Mutating a nanobody against a Marinimicrobia reactive intermediate/imine deaminase

The surface this nanobody covers is a mostly helical face of the reactive intermediate/imine deaminase from a Marinimicrobia bacterium. It has a patch of leucine, phenylalanine and methionine side chains, bordered by polar and largely acidic residues. All structures and changes in binding described here are computed, and none has been confirmed by measurement.

Target sequence: MKRPLSNKTNIPLGPYSQYICSDNYVFTSGQIGINPSSGKLINNNFDDQLLQILENISKLLEESGSSFNKIIKITIYLTDLSNFNELNSILSMFYENKDFDNLPARSTVQVSRLPKDALIEIDVVAKL

Starting nanobody: QVQLVESGGGLVQPGGSLRLSCAASGFTSGIVPMAWFRQAPGKEREGVSWLNPLSGSATYVDSVKDRFTISRHNANNTVYLQMNMLKPEDTAIYYCAAIDLRRRPKGNEDYNYWGQGTQVTVSS

Here is the predicted structure of the unmutated complex.
């Protein structure tokens, strides 16, 4: 049975929402480096996947009424912790030296595997 | 090919205002860190303002804080520098700079694209 009158502008690929707003917070689902035009991973390059994730998260937060500078918690899953220094290098361009009031709490962990064999997955919690 | 083209420079009296613009083209990413730099005669190039491409927040060197405002027009990929209450010490060539995050060497945080510059002269 199809769901008649599906009112979702973004049809989920599984049983989850891209984000949920609750109690003045936005909780995003885990984001991997999916090119929104193709629906596939952008490529097999760590930097390109990370940049695509940051762009996708920023757009989700803006859609929800939040913004990137309102992120209070960021959780990062890597398949290879040897990318930890490159992860920090890229993220530093958007935070520490320039945005004193908006440094999120952060966890970074290595996992065995991510969906679609992605190299990195990120979820965030932000204020509305 | 990435190009940065500055405009809006000129001659102005102290206390006056100018608005610089930087038209950016050839980028394949929506995330482009951009900044304004300046170089006064006989001095080293210095950073003036930086715009966070994800949050839209801005950073300024102390000497221009509260007088200069950086902003971005998303539709045209244009970054602006509104310069108010100009002083003779603001006289310099102003450069727009950007990082192409997809072409930078790993770990490198230096700007890798620069415009030709636009002259700002504040004469007493």
């Amino acid at each position: 049975m199809k769901r008649p009158l599906s009112n979702k502008t973004n049809i989920p690929l599984g049983p989850y929402s891209q984000y949920i707003c609750s109690d003045n917070y936005v909780f995003t689902s885990g984001q991997i480096g999916i090119n929104p035009s193709s629906g596939k991973l952008i490529n097999n390059n760590f930097d390109d996947q990370l940049l695509q994730i940051l762009e996708n998260i920023s757009k989700l937060l803006e859609e929800s009424g939040s913004s990137f500078n309102k992120i209070i918690k960021i959780t990062i899953y890597l398949t290879d912790l040897s990318n930890f220094n490159e992860l920090n290098s890229i993220l530093s361009m958007f935070y520490e030296n320039k945005d004193f009031d908006n440094l999120p709490a952060r966890s970074t962990v290595q996992v065995s595997r991510l969906p679609k064999d992605a190299l990195i997955e990120i979820d965030v919690v932000a204020k509305l | 090919q990435v190009q940065l083209v500055e405009s809006g420079g000129g001659l102005v009296q102290p206390g006056g205002s100018l608005r610089l613009s930087c038209a950016a083209s050839g980028f394949t990413s929506g995330i482009v860190p951009m900044a304004w730099f300046r170089q006064a005669p006989g001095k080293e190039r210095e950073g003036v303002s930086w715009l966070n491409p994800l949050s839209g927040s801005a950073t300024y060197v102390d000497s221009v804080k509260d007088r200069f405002t950086i902003s971005r027009h998303n539709a045209n990929n244009t970054v602006y520098l509104q310069m108010n209450m100009l002083k003779p010490e603001d006289t310099a060539i102003y450069y727009c700079a950007a990082i192409d995050l997809r072409r930078r060497p790993k770990g490198n945080e230096d700007y890798n694209y620069w415009g030709q510059g636009t002259q700002v002269t504040v004469s007493s």

Numbering runs sequentially along each chain, without an antibody scheme. At the start, binder I31 (CDR1), P53 and L54 (CDR2) and L101 (CDR3) cover the patch formed by target L51, L54, F68, M93 and F94, while more of CDR3 reaches target E86 and S89. Note that both chains have an L54. Each variant is compared with the parent, meaning the best design so far.

1. There is reason to expect that L101M+K106R+E109R+D110Q makes binding stronger, and it becomes the parent. Binder M101 keeps the leucine's contacts with target L51 and M93 and adds F94. Where the lysine only rested against target E86, R106 forms salt bridges to D47 and E86 and a hydrogen bond to N83. Binder R109 trades a hydrogen bond to target S89 for a salt bridge to E96, while position 110 makes no lasting contact either way. More positive charge plausibly suits the acidic border, but no single mutation can take the credit.

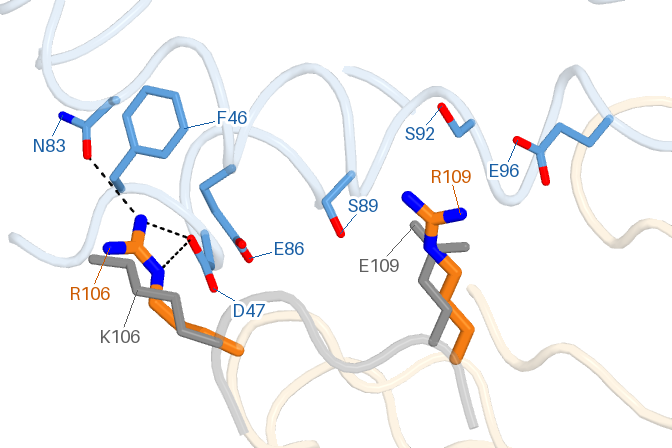
E109R and K106R, with old side chains in gray, new ones in orange and target residues, including D47, E86 and E96, in blue. Here and below, any dashes link polar atoms that lie close in one sampled model; the description keeps to bonds found in a majority of the models.

2. When R102I+R106I is introduced into the parent, predicted binding is greatly weakened. In the parent, R102 pairs with target D48, and R106 with target D47 and E86. Isoleucine cannot make these salt bridges, which is the likely trouble. The variant cannot be placed reliably on the target, so its new contacts are unknown.

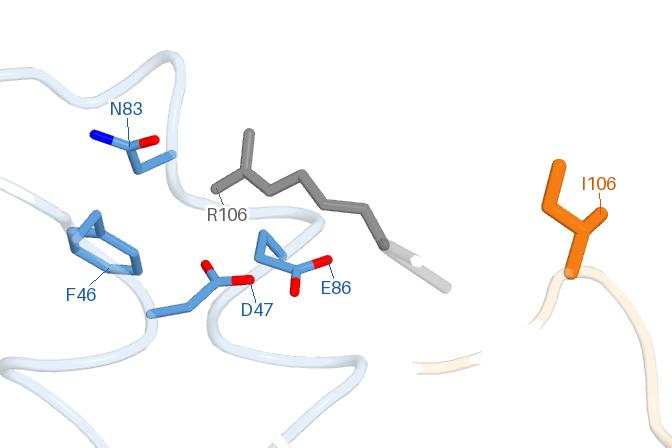
R106I, with the variant overlaid on the parent's pose, near target D47, N83 and E86.

3. Introduced into the parent, P33I produces a computed gain in binding and is carried forward. The proline only grazes target F94, whereas isoleucine sits against both M93 and F94, probably filling out the hydrophobic contact. Binder W50 and T59 also pick up target N97, and binder R102 gives up its salt bridge to target D48 while gaining contact with L51.

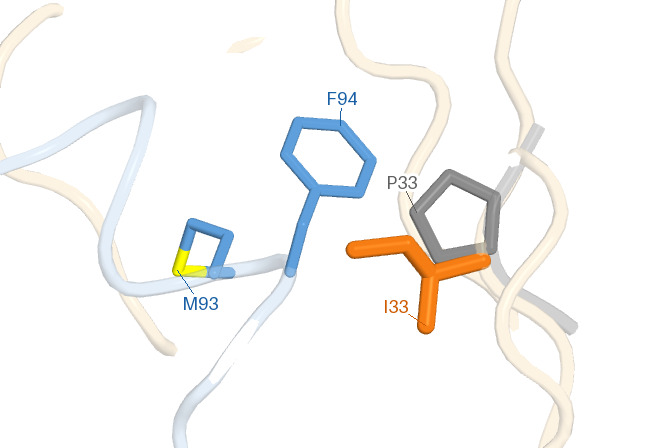
P33I beside target M93 and F94.

4. Set against the parent, I33F+L54Y is predicted to bind far worse. Binder F33 still meets target M93 and F94. Binder Y54 keeps the leucine's packing partners and adds target E55, but loses the backbone hydrogen bond to S58, and neighboring binder P53 comes off target F94. The rings may be too bulky for the loops to seat properly, though either could be responsible.

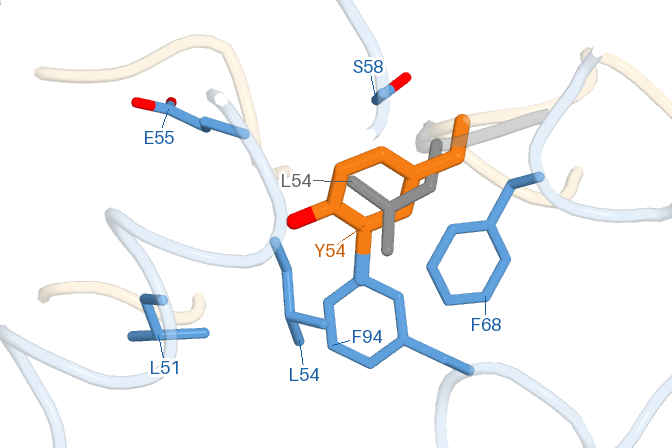
L54Y among target L54, E55, S58, F68 and F94.

5. Expect I31T+I33L+N108M+R109Y to make binding weaker. Binder T31 and L33 keep the same partners as the isoleucines, and M108 loses a marginal touch on target M93. Binder Y109 stays on target M93 but exchanges the arginine's links to S92 and E96 for contacts with E86 and S89, while binder R104 loses its hydrogen bond to target S89. The contacts change most around position 109, but the cost could be shared.

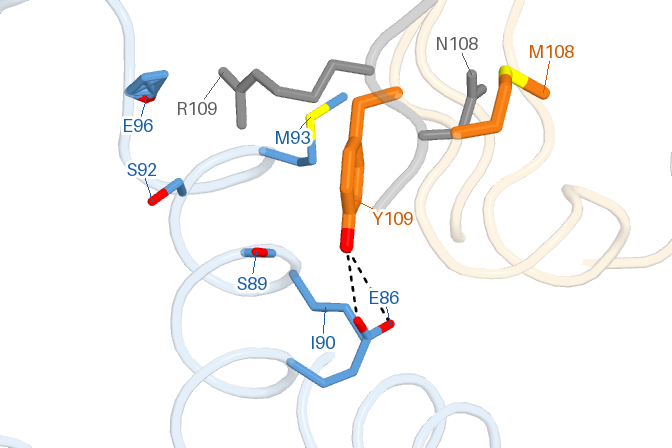
R109Y and N108M near target E86, S89, S92, M93 and E96.

6. When I31R goes into the parent, modelled binding drops sharply. The isoleucine lies on target L51 and F94, and the arginine leaves both to form a salt bridge with E55. Binder R102 also loses target L51 and Q52. An ion pair at the edge seems poor compensation for uncovering part of the hydrophobic patch.

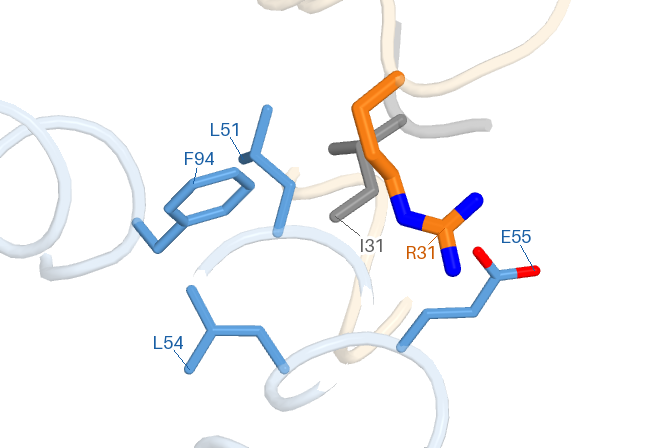
I31R with target L51, L54, E55 and F94.

7. Added to the parent, S57E produces essentially no change in predicted binding, so the parent stays. Serine only brushes target N69, while glutamate forms a salt bridge with target K98. A peripheral ion pair may earn back little more than the cost of stripping water from both charges.

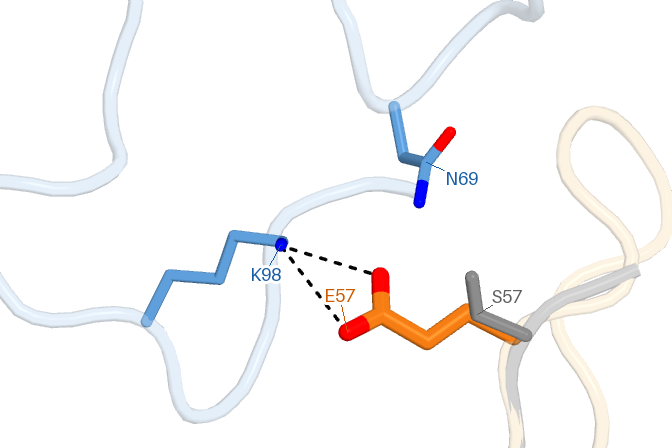
S57E with target N69 and K98.

8. Compared with the parent, P53L+S55M comes out far worse in the prediction. Binder L53 loses the proline's contact with target F94. Position 55, formerly against target F68 and N69, now puts its methionine on target L54, S58, F68 and F94, the site that binder L54 occupies in the parent. The nanobody shifts, and its I31 and I33 both leave target F94, suggesting that rearranging CDR2 costs the CDR1 packing as well.

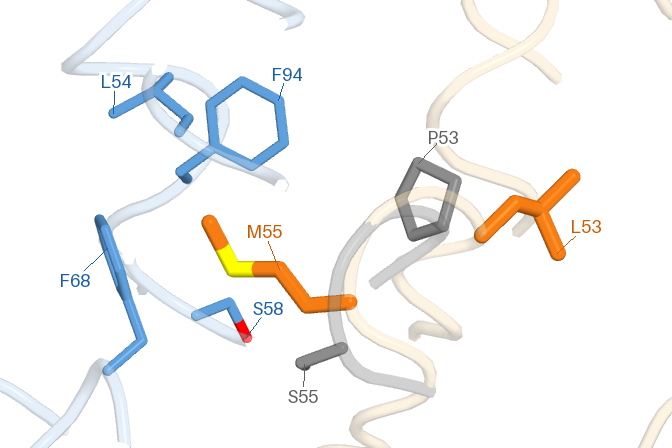
S55M and P53L, with the parent overlaid on the new pose, near target L54, S58, F68 and F94.

9. There is reason to expect much weaker binding from L54I+M101L. Binder I54 keeps its backbone hydrogen bond to target S58 but no longer packs against that residue, and L101 meets the same partners as methionine. Elsewhere, binder I33, W50 and S55 lose target F94, N97 and N69, respectively. These modest changes do not fully explain so large a loss, though side-chain shape may matter.

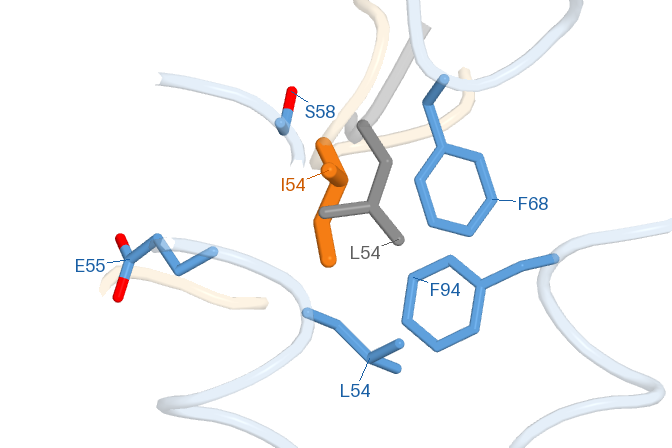
L54I facing target L54, S58, F68 and F94.

10. With I33L+L54F+S55G+M101F in the parent, computed binding is severely weakened. Binder F54 loses target F68 and the hydrogen bond to S58, G55 gives up the serine's packing on target F68 and N69, and L33 retains only target M93. Binder F101 keeps the methionine's partners, but binder I31 and N52 lose contacts with target F94. Two new rings may crowd a closely fitted center, although the effects cannot be separated.

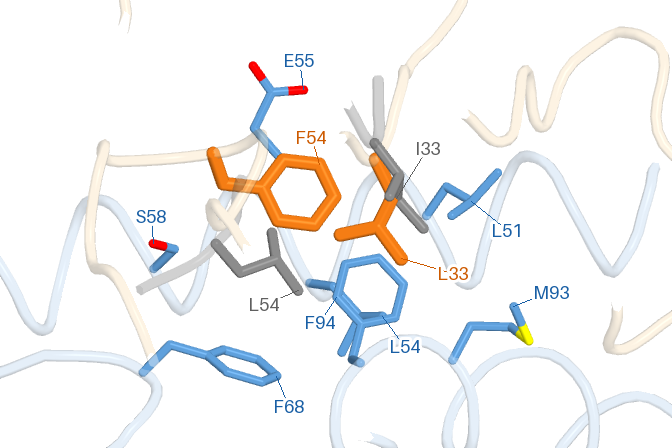
L54F and I33L near target L54, S58, F68, M93 and F94.

11. Introduced alone, R109Y produces a predicted loss in binding. As in variant 5, tyrosine gives up the hydrogen bond to target S92 and the salt bridge to E96, bonding instead to E86 and lying on S89 and M93. Binder R104 again lets go of target S89 and pairs with D47. The rigid ring may be disturbing its CDR3 neighbors, and it could account for part of variant 5's loss.

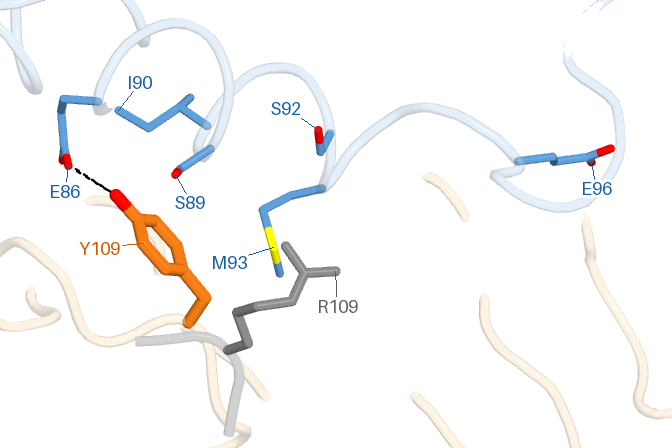
R109Y with target E86, S89, S92, M93 and E96.

12. Relative to the parent, I31E is computed to bind worse. The packing on target L51 and F94 disappears, and the new carboxylate lands close to target E55. Repulsion probably contributes, but since arginine also loses here, the simpler inference is that this position needs nonpolar contact.

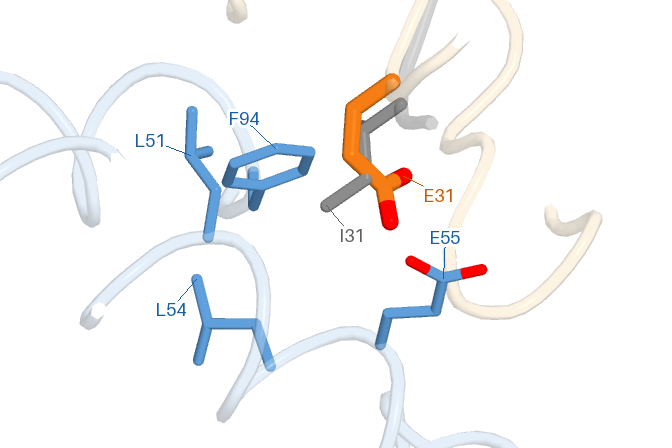
I31E with target L51, L54, E55 and F94.

13. M101L+P105E+N108S+R109P can be expected to weaken binding. Binder P109 loses the arginine's contacts with target S92, M93 and E96, and neither E105 nor S108 holds on to the target. Binder L101 keeps its partners, but I33 comes off target F94, as it did in the other M101L variant. Either loss of contact could matter, as could proline's restriction of the backbone.

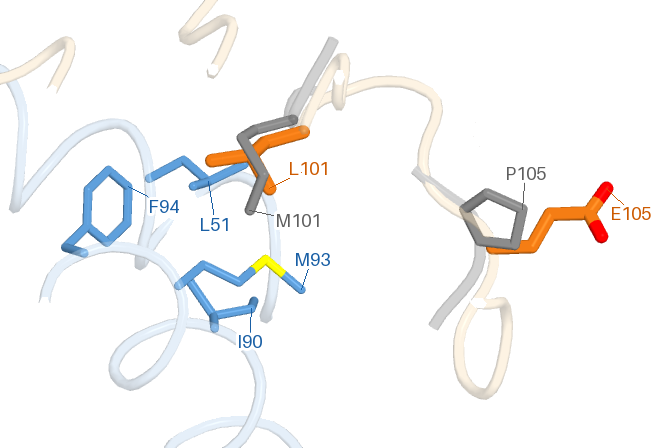
M101L and P105E, shown with target L51, I90, M93 and F94.

14. When R109M is introduced, predicted binding is left essentially unchanged, and the parent is kept. Methionine drops the polar links to target S92 and E96 but rests on S89 and M93, while binder R102 regains its salt bridge to target D48. Taken with the tyrosine result, this suggests that a flexible chain lying on target M93 matters more at position 109 than a positive charge.

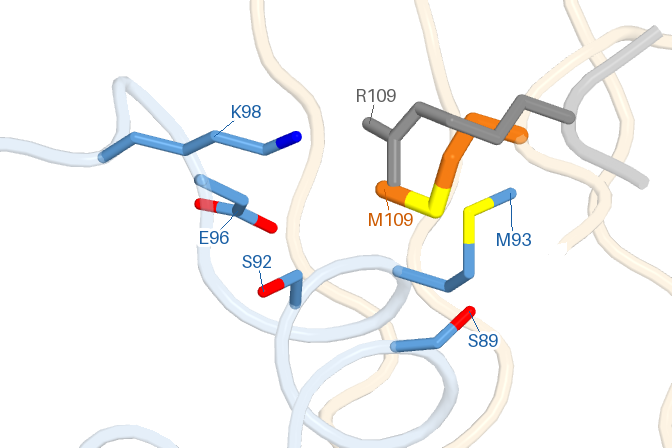
R109M near target S89, S92, M93 and E96.

15. Placed in the parent, P105V+Y111P produces a gain in modelled binding and becomes the new parent. Neither position touches the target consistently, before or after. Binder I99 gains contact with target M93, while binder W50 and T59 lose target N97 and binder R102 loses target L51. The contacts do not explain the gain; a change in the shape or stiffness of CDR3 is one possibility.

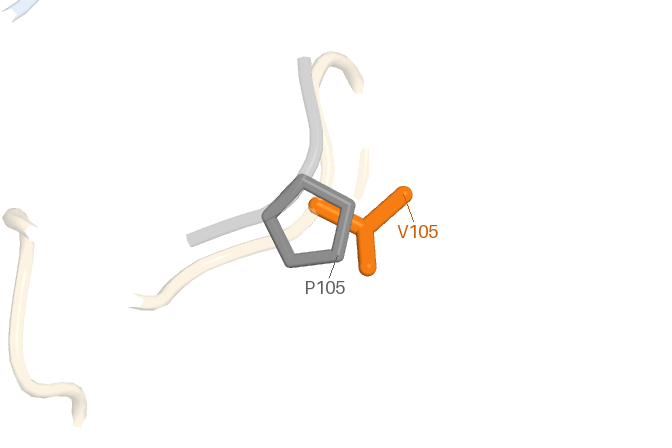
P105V, with no target residue close enough to be drawn.

16. Against this parent, L54I is predicted to bind worse. Isoleucine keeps target F68, F94 and the backbone hydrogen bond to S58, but trades packing on target L54 and S58 for E55. Binder S55 again loses target N69. Since the two side chains are the same size, branching next to the backbone probably fits this site less well.

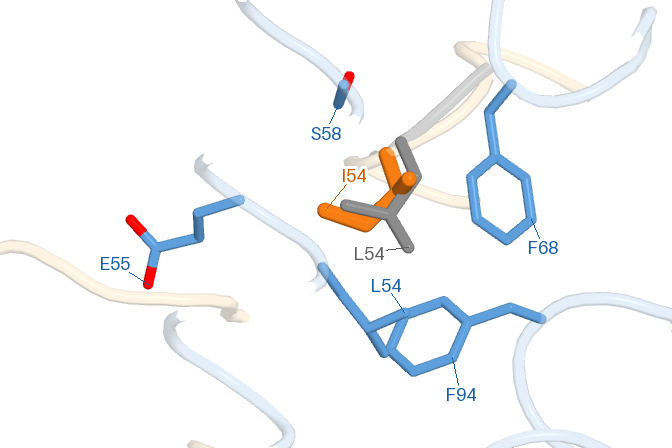
L54I with target L54, E55, S58, F68 and F94.

17. There is reason to expect that G30E+N52Q+S55G+R109L makes binding much weaker. Binder E30 brings a negative charge near target E55, and Q52 loses the asparagine's packing on target F94 and its hydrogen bond to that residue's backbone. Binder G55 replaces packing on target F68 and N69 with a backbone hydrogen bond to N69, while L109 keeps target M93 but loses S92. Binder L54 and S57 also lose hydrogen bonds, so a loosened CDR2 and charge repulsion are both plausible causes.

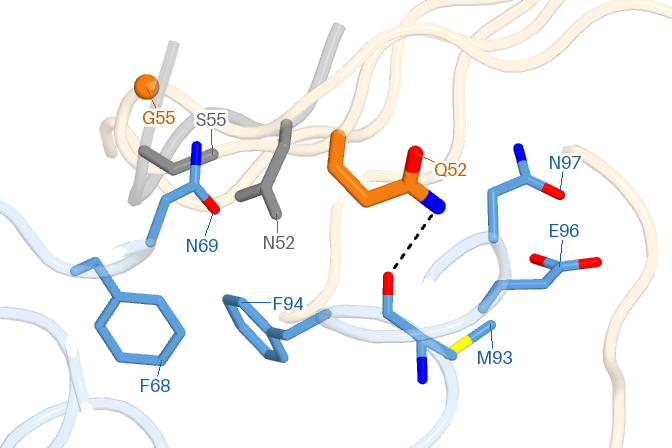
N52Q and S55G near target F68, N69, M93, F94 and E96.

The best design overall is variant 15, which carries P33I+L101M+P105V+K106R+E109R+D110Q+Y111P. It is predicted to bind far better than the starting nanobody, and its interface is modelled with confidence.

Final nanobody: QVQLVESGGGLVQPGGSLRLSCAASGFTSGIVIMAWFRQAPGKEREGVSWLNPLSGSATYVDSVKDRFTISRHNANNTVYLQMNMLKPEDTAIYYCAAIDMRRRVRGNRQPNYWGQGTQVTVSS

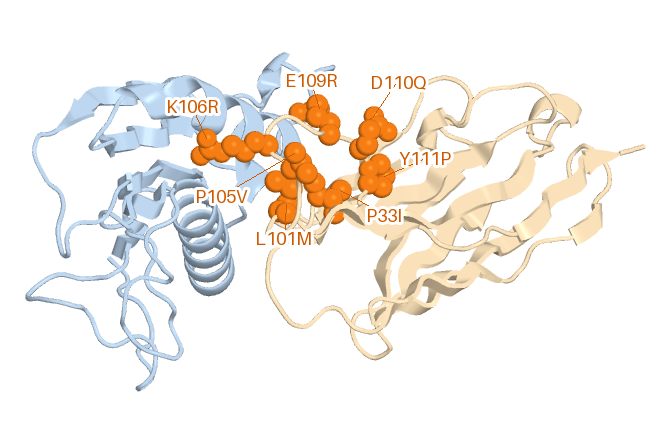
The whole final complex, with the target in pale blue, the binder in pale orange and side chains that differ from the start as orange spheres.

What the predictions favor on this target is closely fitted, nonaromatic packing around F94, M93 and L51. On the binder, that means isoleucine at 31 and 33, leucine at 54 and methionine at 101. Single mutations support the first three, whereas position 101 changes only in combinations. Binder N52, P53 and S55 hold CDR2 against target F94, F68 and N69, and every combination that alters them is predicted to bind far worse.

Around that center, the predictions favor arginines facing the target's acids: in the final model binder R102 pairs with target E55, binder R104 with target E86, and binder R106 with target D47 and E86. Binder position 109 is predicted to do best with a long, flexible side chain on target M93, either arginine or methionine. Binder V105 and P111 are favored as a pair, apparently through an indirect effect.

The predictions argue against either charge at binder position 31, isoleucine at 54, tyrosine at 109 and removing R102 and R106 together. Aromatic rings at 33, 54 and 101 also look unfavorable, though that evidence comes only from combined mutations. An extra salt bridge at the edge does not guarantee a predicted gain, least of all when it replaces hydrophobic packing.